# Minibinder design review: bacterial universal stress protein

Target sequence: MNGTYYQHILAAIDLSEDNRKVIEKAVDRARSNGAKLSVIHVDVDLKDLYTEMIDIDIDNVQDQVIAEAKEKLETFLASVDYPIEKKLVICGDLSERVNQAVKDYQIDLLVCGHRQSFWSLLTSSARQLMNTVPCDLLVVPLQK

Starting binder sequence: GFYKDFLSEEEFEELKEFYEELVGSGKYSERKIAFNLFIKVAKMMGRVSVLKNPELMKKLFKERKKFKTVEDLIEFLVSLINSN

Co-folded model of the target and the binder:
């Protein structure tokens, strides 16, 4: 029987202030379902931005960027009054990393934000995520 | 110069030596050398997150023609990174 009870909810956020709405929605759904709640932030992979990189060890730079994002995530989550099962900060392609996390942690609801603008129609990664995620998806509208 | 608000004299000399090593190797274009210098300056300033904005590299390459010396390039990079 497919019930209304989610067991593990994942919130995907970009750490901007308006994404507090994404976390709030995810917490509300987790509390009402008695679900585990996890959070993922997928940061840019510098190697994807700078394909002309030469013999520079960009991995050390990437590690520092990820460390800064982890600190921002902790600050972002400091006011959340609900247990967080996994706090994931990784770099790479949004759809690939999120879909892998959904599979790895048996996520049955993904919560993410959407900004309506003409430029949002150009983000192939967000569209690809919506077309590929293997669980229920809740989209939270954000300001422009 | 302006770099003195953000870099020690030792760090500045390290950047010049790094630039000279890349030039002296003969392996890299001026574009690639400037790019590698940009990364090293961002690391020294503790502001590597600016690298997430690819428009900064576009600005560097657009304005690259203005610099006659490595010192001028370093000054520009410090200014660019500090402003973002």
């Amino acid at each position: 029987m497919n019930g209304t009870y989610y067991q593990h909810i994942l919130a995907a956020i970009d750490l901007s202030e308006d994404n507090r709405k994404v976390i709030e929605k995810a917490v509300d759904r987790a509390r009402s379902n008695g679900a585990k709640l996890s959070v993922i932030h997928v940061d840019v992979d510098l190697k994807d931005l700078y394909t002309e990189m030469i013999d520079i060890d960009i991995d050390n730079v990437q590690d520092q960027v990820i460390a800064e994002a982890k600190e921002k995530l902790e600050t972002f989550l400091a006011s959340v009054d609900y247990p967080i099962e996994k706090k994931l900060v990784i770099c790479g392609d949004l759809s690939e990393r999120v879909n892998q996390a959904v599979k790895d942690y048996q996520i049955d609801l993904l919560v993410c934000g959407h900004r309506q603008s003409f430029w949002s129609l150009l983000t192939s990664s967000a569209r690809q995520l919506m077309n590929t995620v293997p669980c229920d998806l809740l989209v939270v509208p954000l300001q422009k | 110069g302006f770099y003195k608000d953000f870099l020690s004299e030792e760090e500045f000399e390290e950047l010049k030596e790094f630039y000279e090593e890349l030039v002296g190797s003969g392996k890299y274009s001026e574009r690639k050398i400037a790019f590698n210098l940009f990364i090293k300056v961002a690391k020294m300033m503790g502001r590597v997150s600016v690298l997430k904005n690819p428009e900064l590299m576009k600005k560097l390459f657009k304005e690259r023609k203005k610099f006659k010396t490595v010192e001028d390039l370093i000054e520009f990079l410090v200014s660019l990174i500090n402003s973002n």

All structures and binding effects described here were predicted by computation rather than measured in a laboratory.

## The face against target V61 and V65

The first step combined two binder mutations, K to P at position 43 and S to G at position 49. Computed binding went up, and this variant became the working design. In helix 3, proline rested against target V61 as lysine had. In helix 4, serine had grazed target V65 and E68, whereas glycine grazed only E68. New packing appeared elsewhere: binder I39 on target Y50, binder K40 on target I56, and binder V48 on target E68. The helices may have settled more closely against the target, though neither mutation could be credited alone.

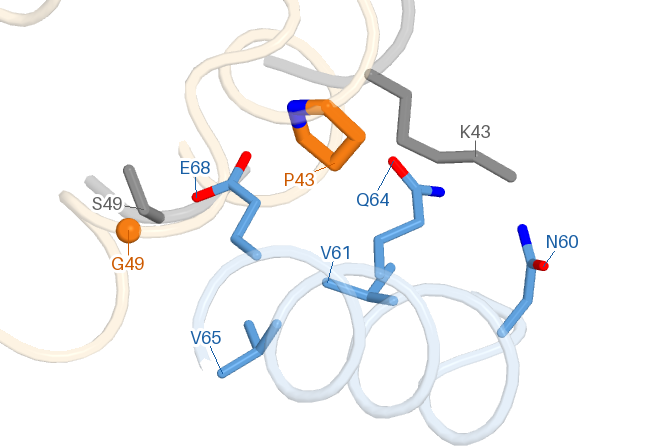
K to P at position 43 and S to G at position 49, with old side chains gray, new ones orange, and target N60, V61, Q64, V65 and E68 blue. Each close-up shows one of several predicted models, with close polar atoms joined by dashes; a bond that most other predictions lack is treated as absent in the text.

Changing L to M at position 51, in helix 4, lowered computed binding, so leucine stayed. Methionine kept the packing and backbone hydrogen bond with target Y50 and also reached target V61. Binder N36 gained contact with target M53, while binder V48 lost target E68. The flexible chain may have filled this site less snugly than branched leucine.

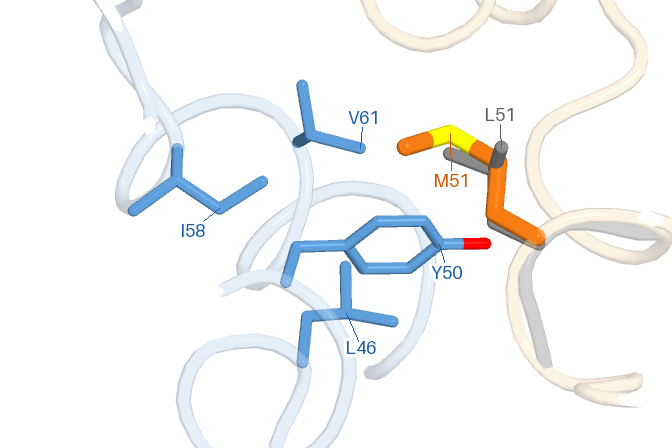
L to M at position 51, beside target L46, Y50, I58 and V61.

## Helix 4 and target D43

The next step paired G to N at position 46 with K to W at position 52, and the calculation strongly disfavored it. Binder G46, in a loop, had only brushed target E68, but binder K52 had formed a salt bridge with target D43 and packed against target D43, V44 and V65. The variant could not be placed reliably on the target and was dropped. Losing the charge pair was a plausible cause, though the loop may also have needed glycine's flexibility.

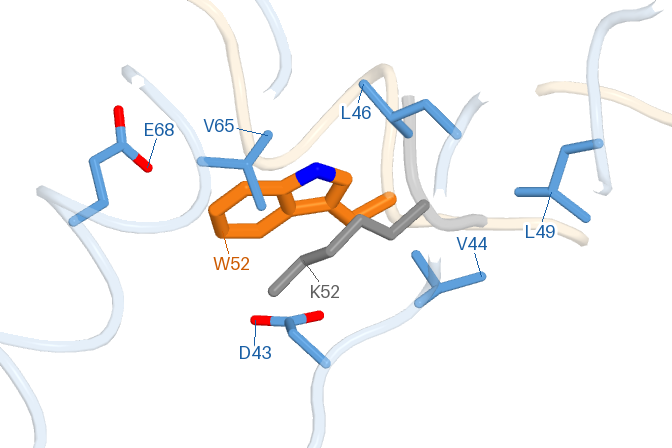
K to W at position 52, overlaid on the earlier design's pose, near target D43, V44 and V65.

With K to N at position 52 alone, computed binding fell sharply, and no dependable complex emerged. This isolated the lysine, which was retained. Short, neutral asparagine could probably replace neither its charge against target D43 nor its packing against the neighboring valines.

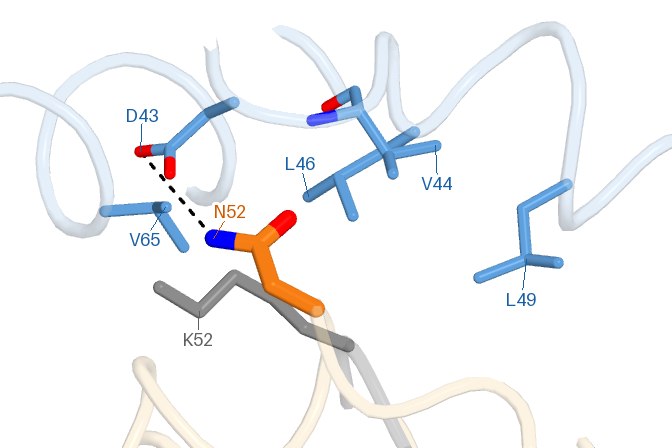
K to N at position 52, with target D43, V44, L46, L49 and V65.

Combining V to R at position 48 with K to M at position 52 also sent computed binding far down, and neither mutation was kept. Binder V48 had lain against target Q64, V65 and E68; the variant's position was too uncertain to assign contacts. Methionine resembles lysine without its charge, so the result fitted a need for the salt bridge, although crowding by arginine could have contributed.

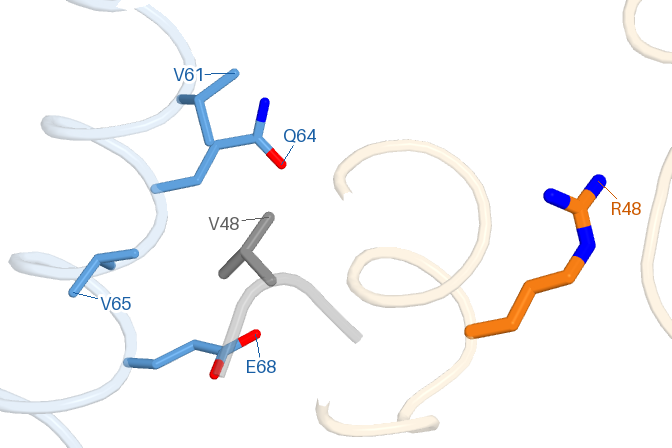
V to R at position 48, overlaid on the earlier design's pose, with target V61, Q64, V65 and E68.

## Helix 3 opposite target V61

The calculation disfavored P to L at position 43. Both residues touched target V61, and the variant added packing of binder F18 on target I54 and binder I39 on target M53. These contacts did not explain the decline, and proline stayed.

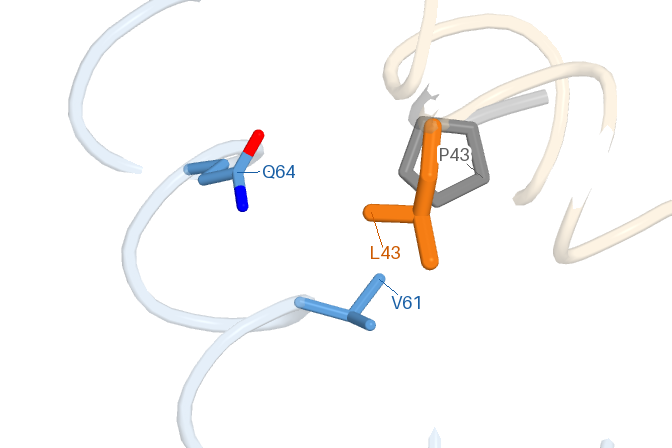
P to L at position 43, beside target V61 and Q64.

When P to L at position 43 was joined by V to Y at position 48, computed binding again fell below that of the working design. Leucine still met target V61, and binder I39 again gained target M53. Tyrosine contacted only target Q64, giving up valine's contacts with target V65 and E68. Its ring may have fitted poorly, but leucine alone had already been disfavored, leaving tyrosine's share unclear.

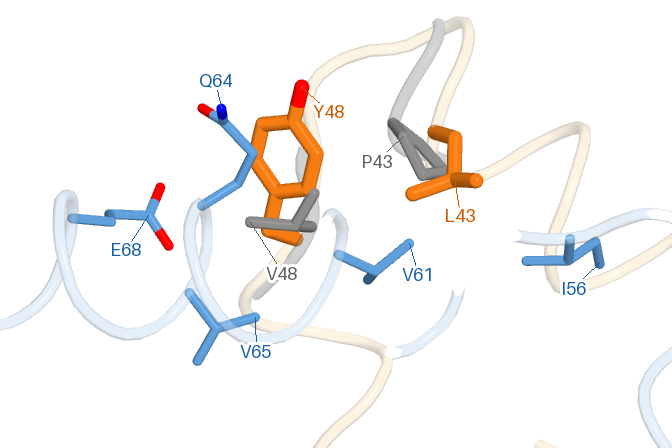
V to Y at position 48 and P to L at position 43, near target V61, Q64, V65 and E68.

P to R at position 43 lowered computed binding as well. Arginine kept the contact with target V61 and added a hydrogen bond to target N60, while binder V48 lost target E68. Taken with the leucine result, this suggested that proline's compact shape or its effect on the backbone mattered more than extra reach. The working design kept P43.

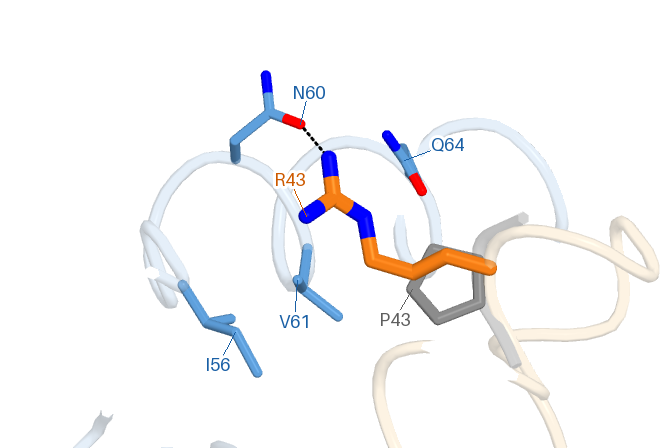
P to R at position 43, with target I56, N60, V61 and Q64.

## The patch around target Y50

One step introduced I to W at position 39 and L to Y at position 51. Computed binding dropped steeply, and both were discarded. Binder I39, in helix 3, had packed against target Y50 and I56, while binder L51 had met target Y50 through packing and a backbone hydrogen bond. The variant had no trustworthy bound arrangement. The larger rings may have overcrowded this shared patch, but their effects could not be separated.

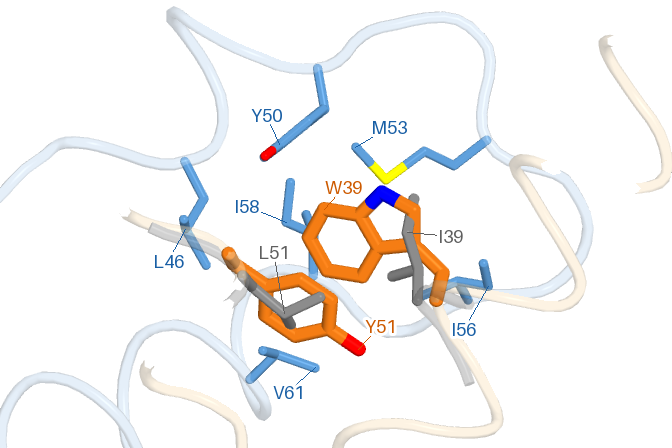
I to W at position 39 and L to Y at position 51, near target L46, Y50, M53 and I56.

## Helices 6 and 4

L to Y at position 73 raised computed binding and entered the working design. Neither residue at this helix 6 site touched the target consistently. Elsewhere, binder F38, I39 and P54 gained packing on target Y50, M53 and L49, respectively, while binder K40, V48 and K52 lost it on target I56, E68 and V65. The effect was presumably indirect, perhaps a shift in how the binder's helices sat together.

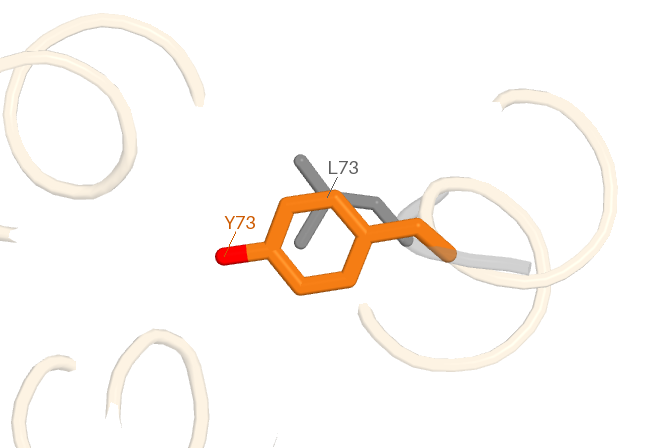
L to Y at position 73, with no target residue near enough to draw.

V to M at position 48 together with K to M at position 52 was heavily disfavored and was not carried forward. Binder V48 had rested on target Q64 and V65. Binder K52 had paired with target D43 and touched target V44, despite lying near the like charge of target K72. No reliable complex was predicted for the variant. Any relief of repulsion was apparently outweighed by losing the salt bridge, replacing the valine, or both.

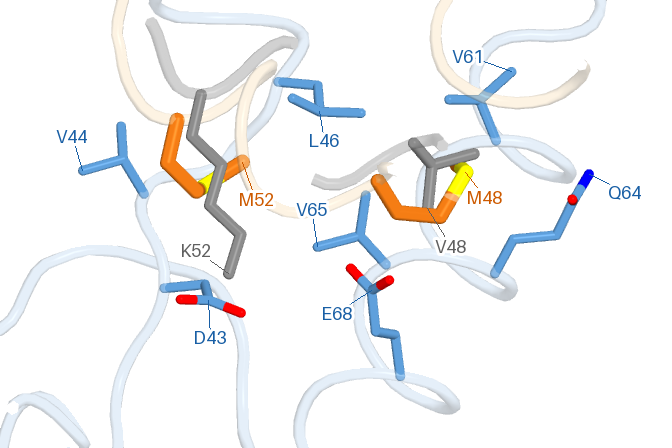
K to M at position 52 and V to M at position 48, near target D43, V44, Q64 and V65.

## Helix 3 and the target loop around I56

The calculation favored N to K at position 36, which joined the working design. Asparagine had packed against target I54 and I56 and hydrogen-bonded to the I54 backbone; lysine kept only the I56 contact. Around it, binder R31 gained a salt bridge with target E52 and packing on target M53, while binder K32 switched its salt bridge from target E52 to D55. Binder L22 and Y28 lost contact with target I54. The new lysine formed no salt bridge itself, so the benefit may have come from these rearranged pairs and from added positive charge beside an acidic loop.

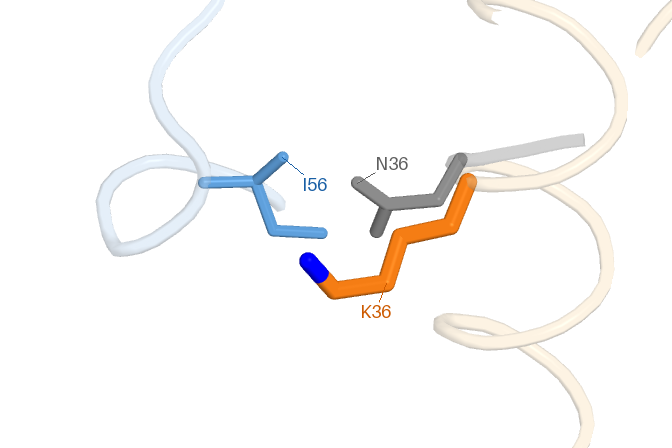
N to K at position 36, with the old binder overlaid on the new pose, beside target I56.

K to R at position 36 left computed binding essentially unchanged, and lysine stayed. Arginine likewise lay against target I56, while binder V48 gained target E68 and binder L51 lost target L46. Either long, positive side chain appeared to suit the site.

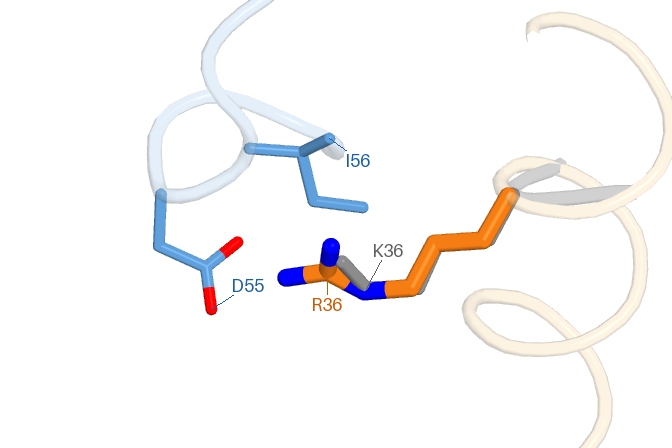
K to R at position 36, with target D55 and I56.

## Salt bridges and neighboring hydrophobic sites

Repeated in the updated working design, K to N at position 52 brought computed binding far down. Lysine had supplied the salt bridge to target D43 and packing on target D43 and V44, and without it the binder had no well-defined placement. The intervening mutations evidently had not made this lysine dispensable.

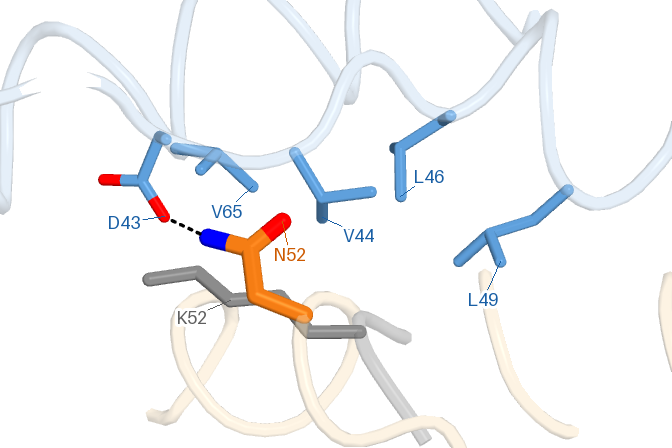
K to N at position 52, beside target D43, V44, L46, L49 and V65.

R to A at position 31 with I to W at position 39 was strongly disfavored and set aside. Binder R31 had paired with target E52 and packed on target M53, whereas binder I39 by then only skimmed target I56, D57, I58 and V61. The variant gave no credible bound structure. Alanine could not form the salt bridge and tryptophan may have been too bulky, but neither was tested alone.

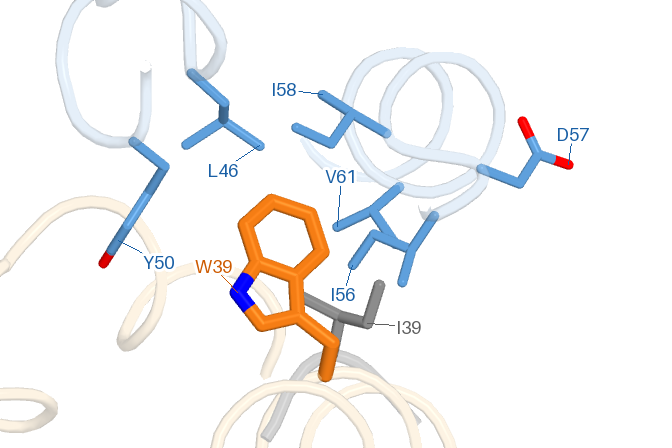
I to W at position 39, near target Y50, I56, D57, I58 and V61.

After L to W at position 51, computed binding went down by a large margin. Tryptophan preserved leucine's packing on target L46 and V61 and its backbone hydrogen bond to target Y50, and added target Q64. However, binder V48 lost target V65. As with methionine, wider contact here came with a loss at binder V48, suggesting that helix 4 sat better with leucine.

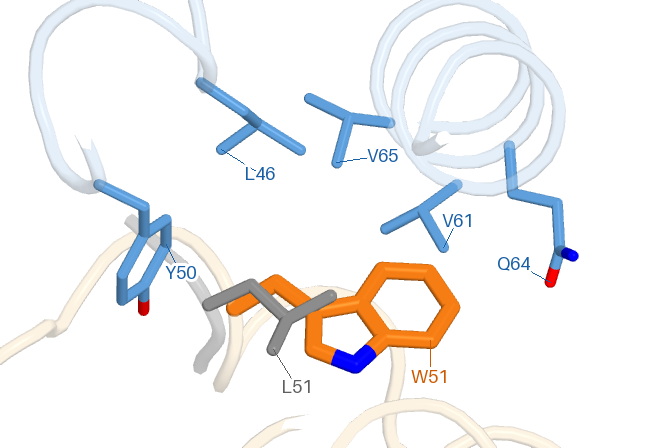
L to W at position 51, with target L46, Y50, V61, Q64 and V65.

## The interface as a whole

The best design carried K to P at position 43, S to G at position 49, L to Y at position 73 and N to K at position 36. Its computed binding was far above that of the start, and its interface was predicted with confidence.

Final binder sequence: GFYKDFLSEEEFEELKEFYEELVGSGKYSERKIAFKLFIKVAPMMGRVGVLKNPELMKKLFKERKKFKTVEDYIEFLVSLINSN

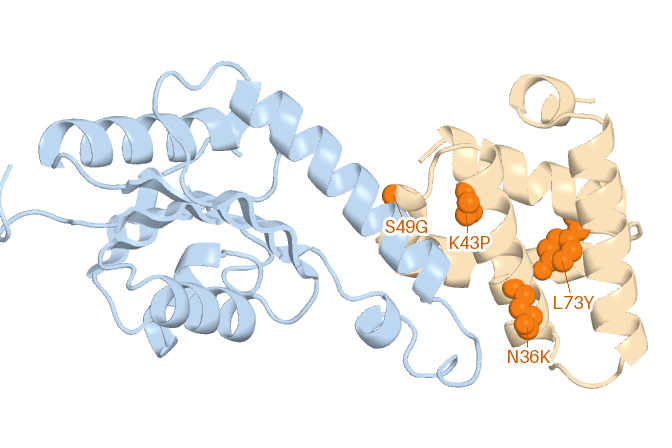
The whole final complex, with the target pale blue, the binder pale orange, and side chains that differ from the start as orange spheres.

The predictions most clearly favored lysine at binder position 52, paired with target D43: every variant lacking it fared far worse. Beside it, they favored compact, branched hydrophobic residues, with binder L51 against target L46 and V61 and binder V48 against target Q64 and V65, although position 48 was never varied alone. Binder F35 covered target Y50, M53, I56 and I58, and binder P54 and M57 also met target Y50; substitutions at these binder positions were untested.

Along the target's acidic loop, the calculation favored a positive face on helix 3, with binder R31 and K32 opposite target E52 and D55, and lysine or arginine at position 36. It preferred proline to leucine or arginine at position 43, and tyrosine to leucine at position 73, outside the direct interface. The predictions argued against removing the charge at position 52, against methionine or tryptophan at position 51 and, less certainly, against bulky residues at positions 39 and 48. Extra contacts alone did not reliably raise computed binding.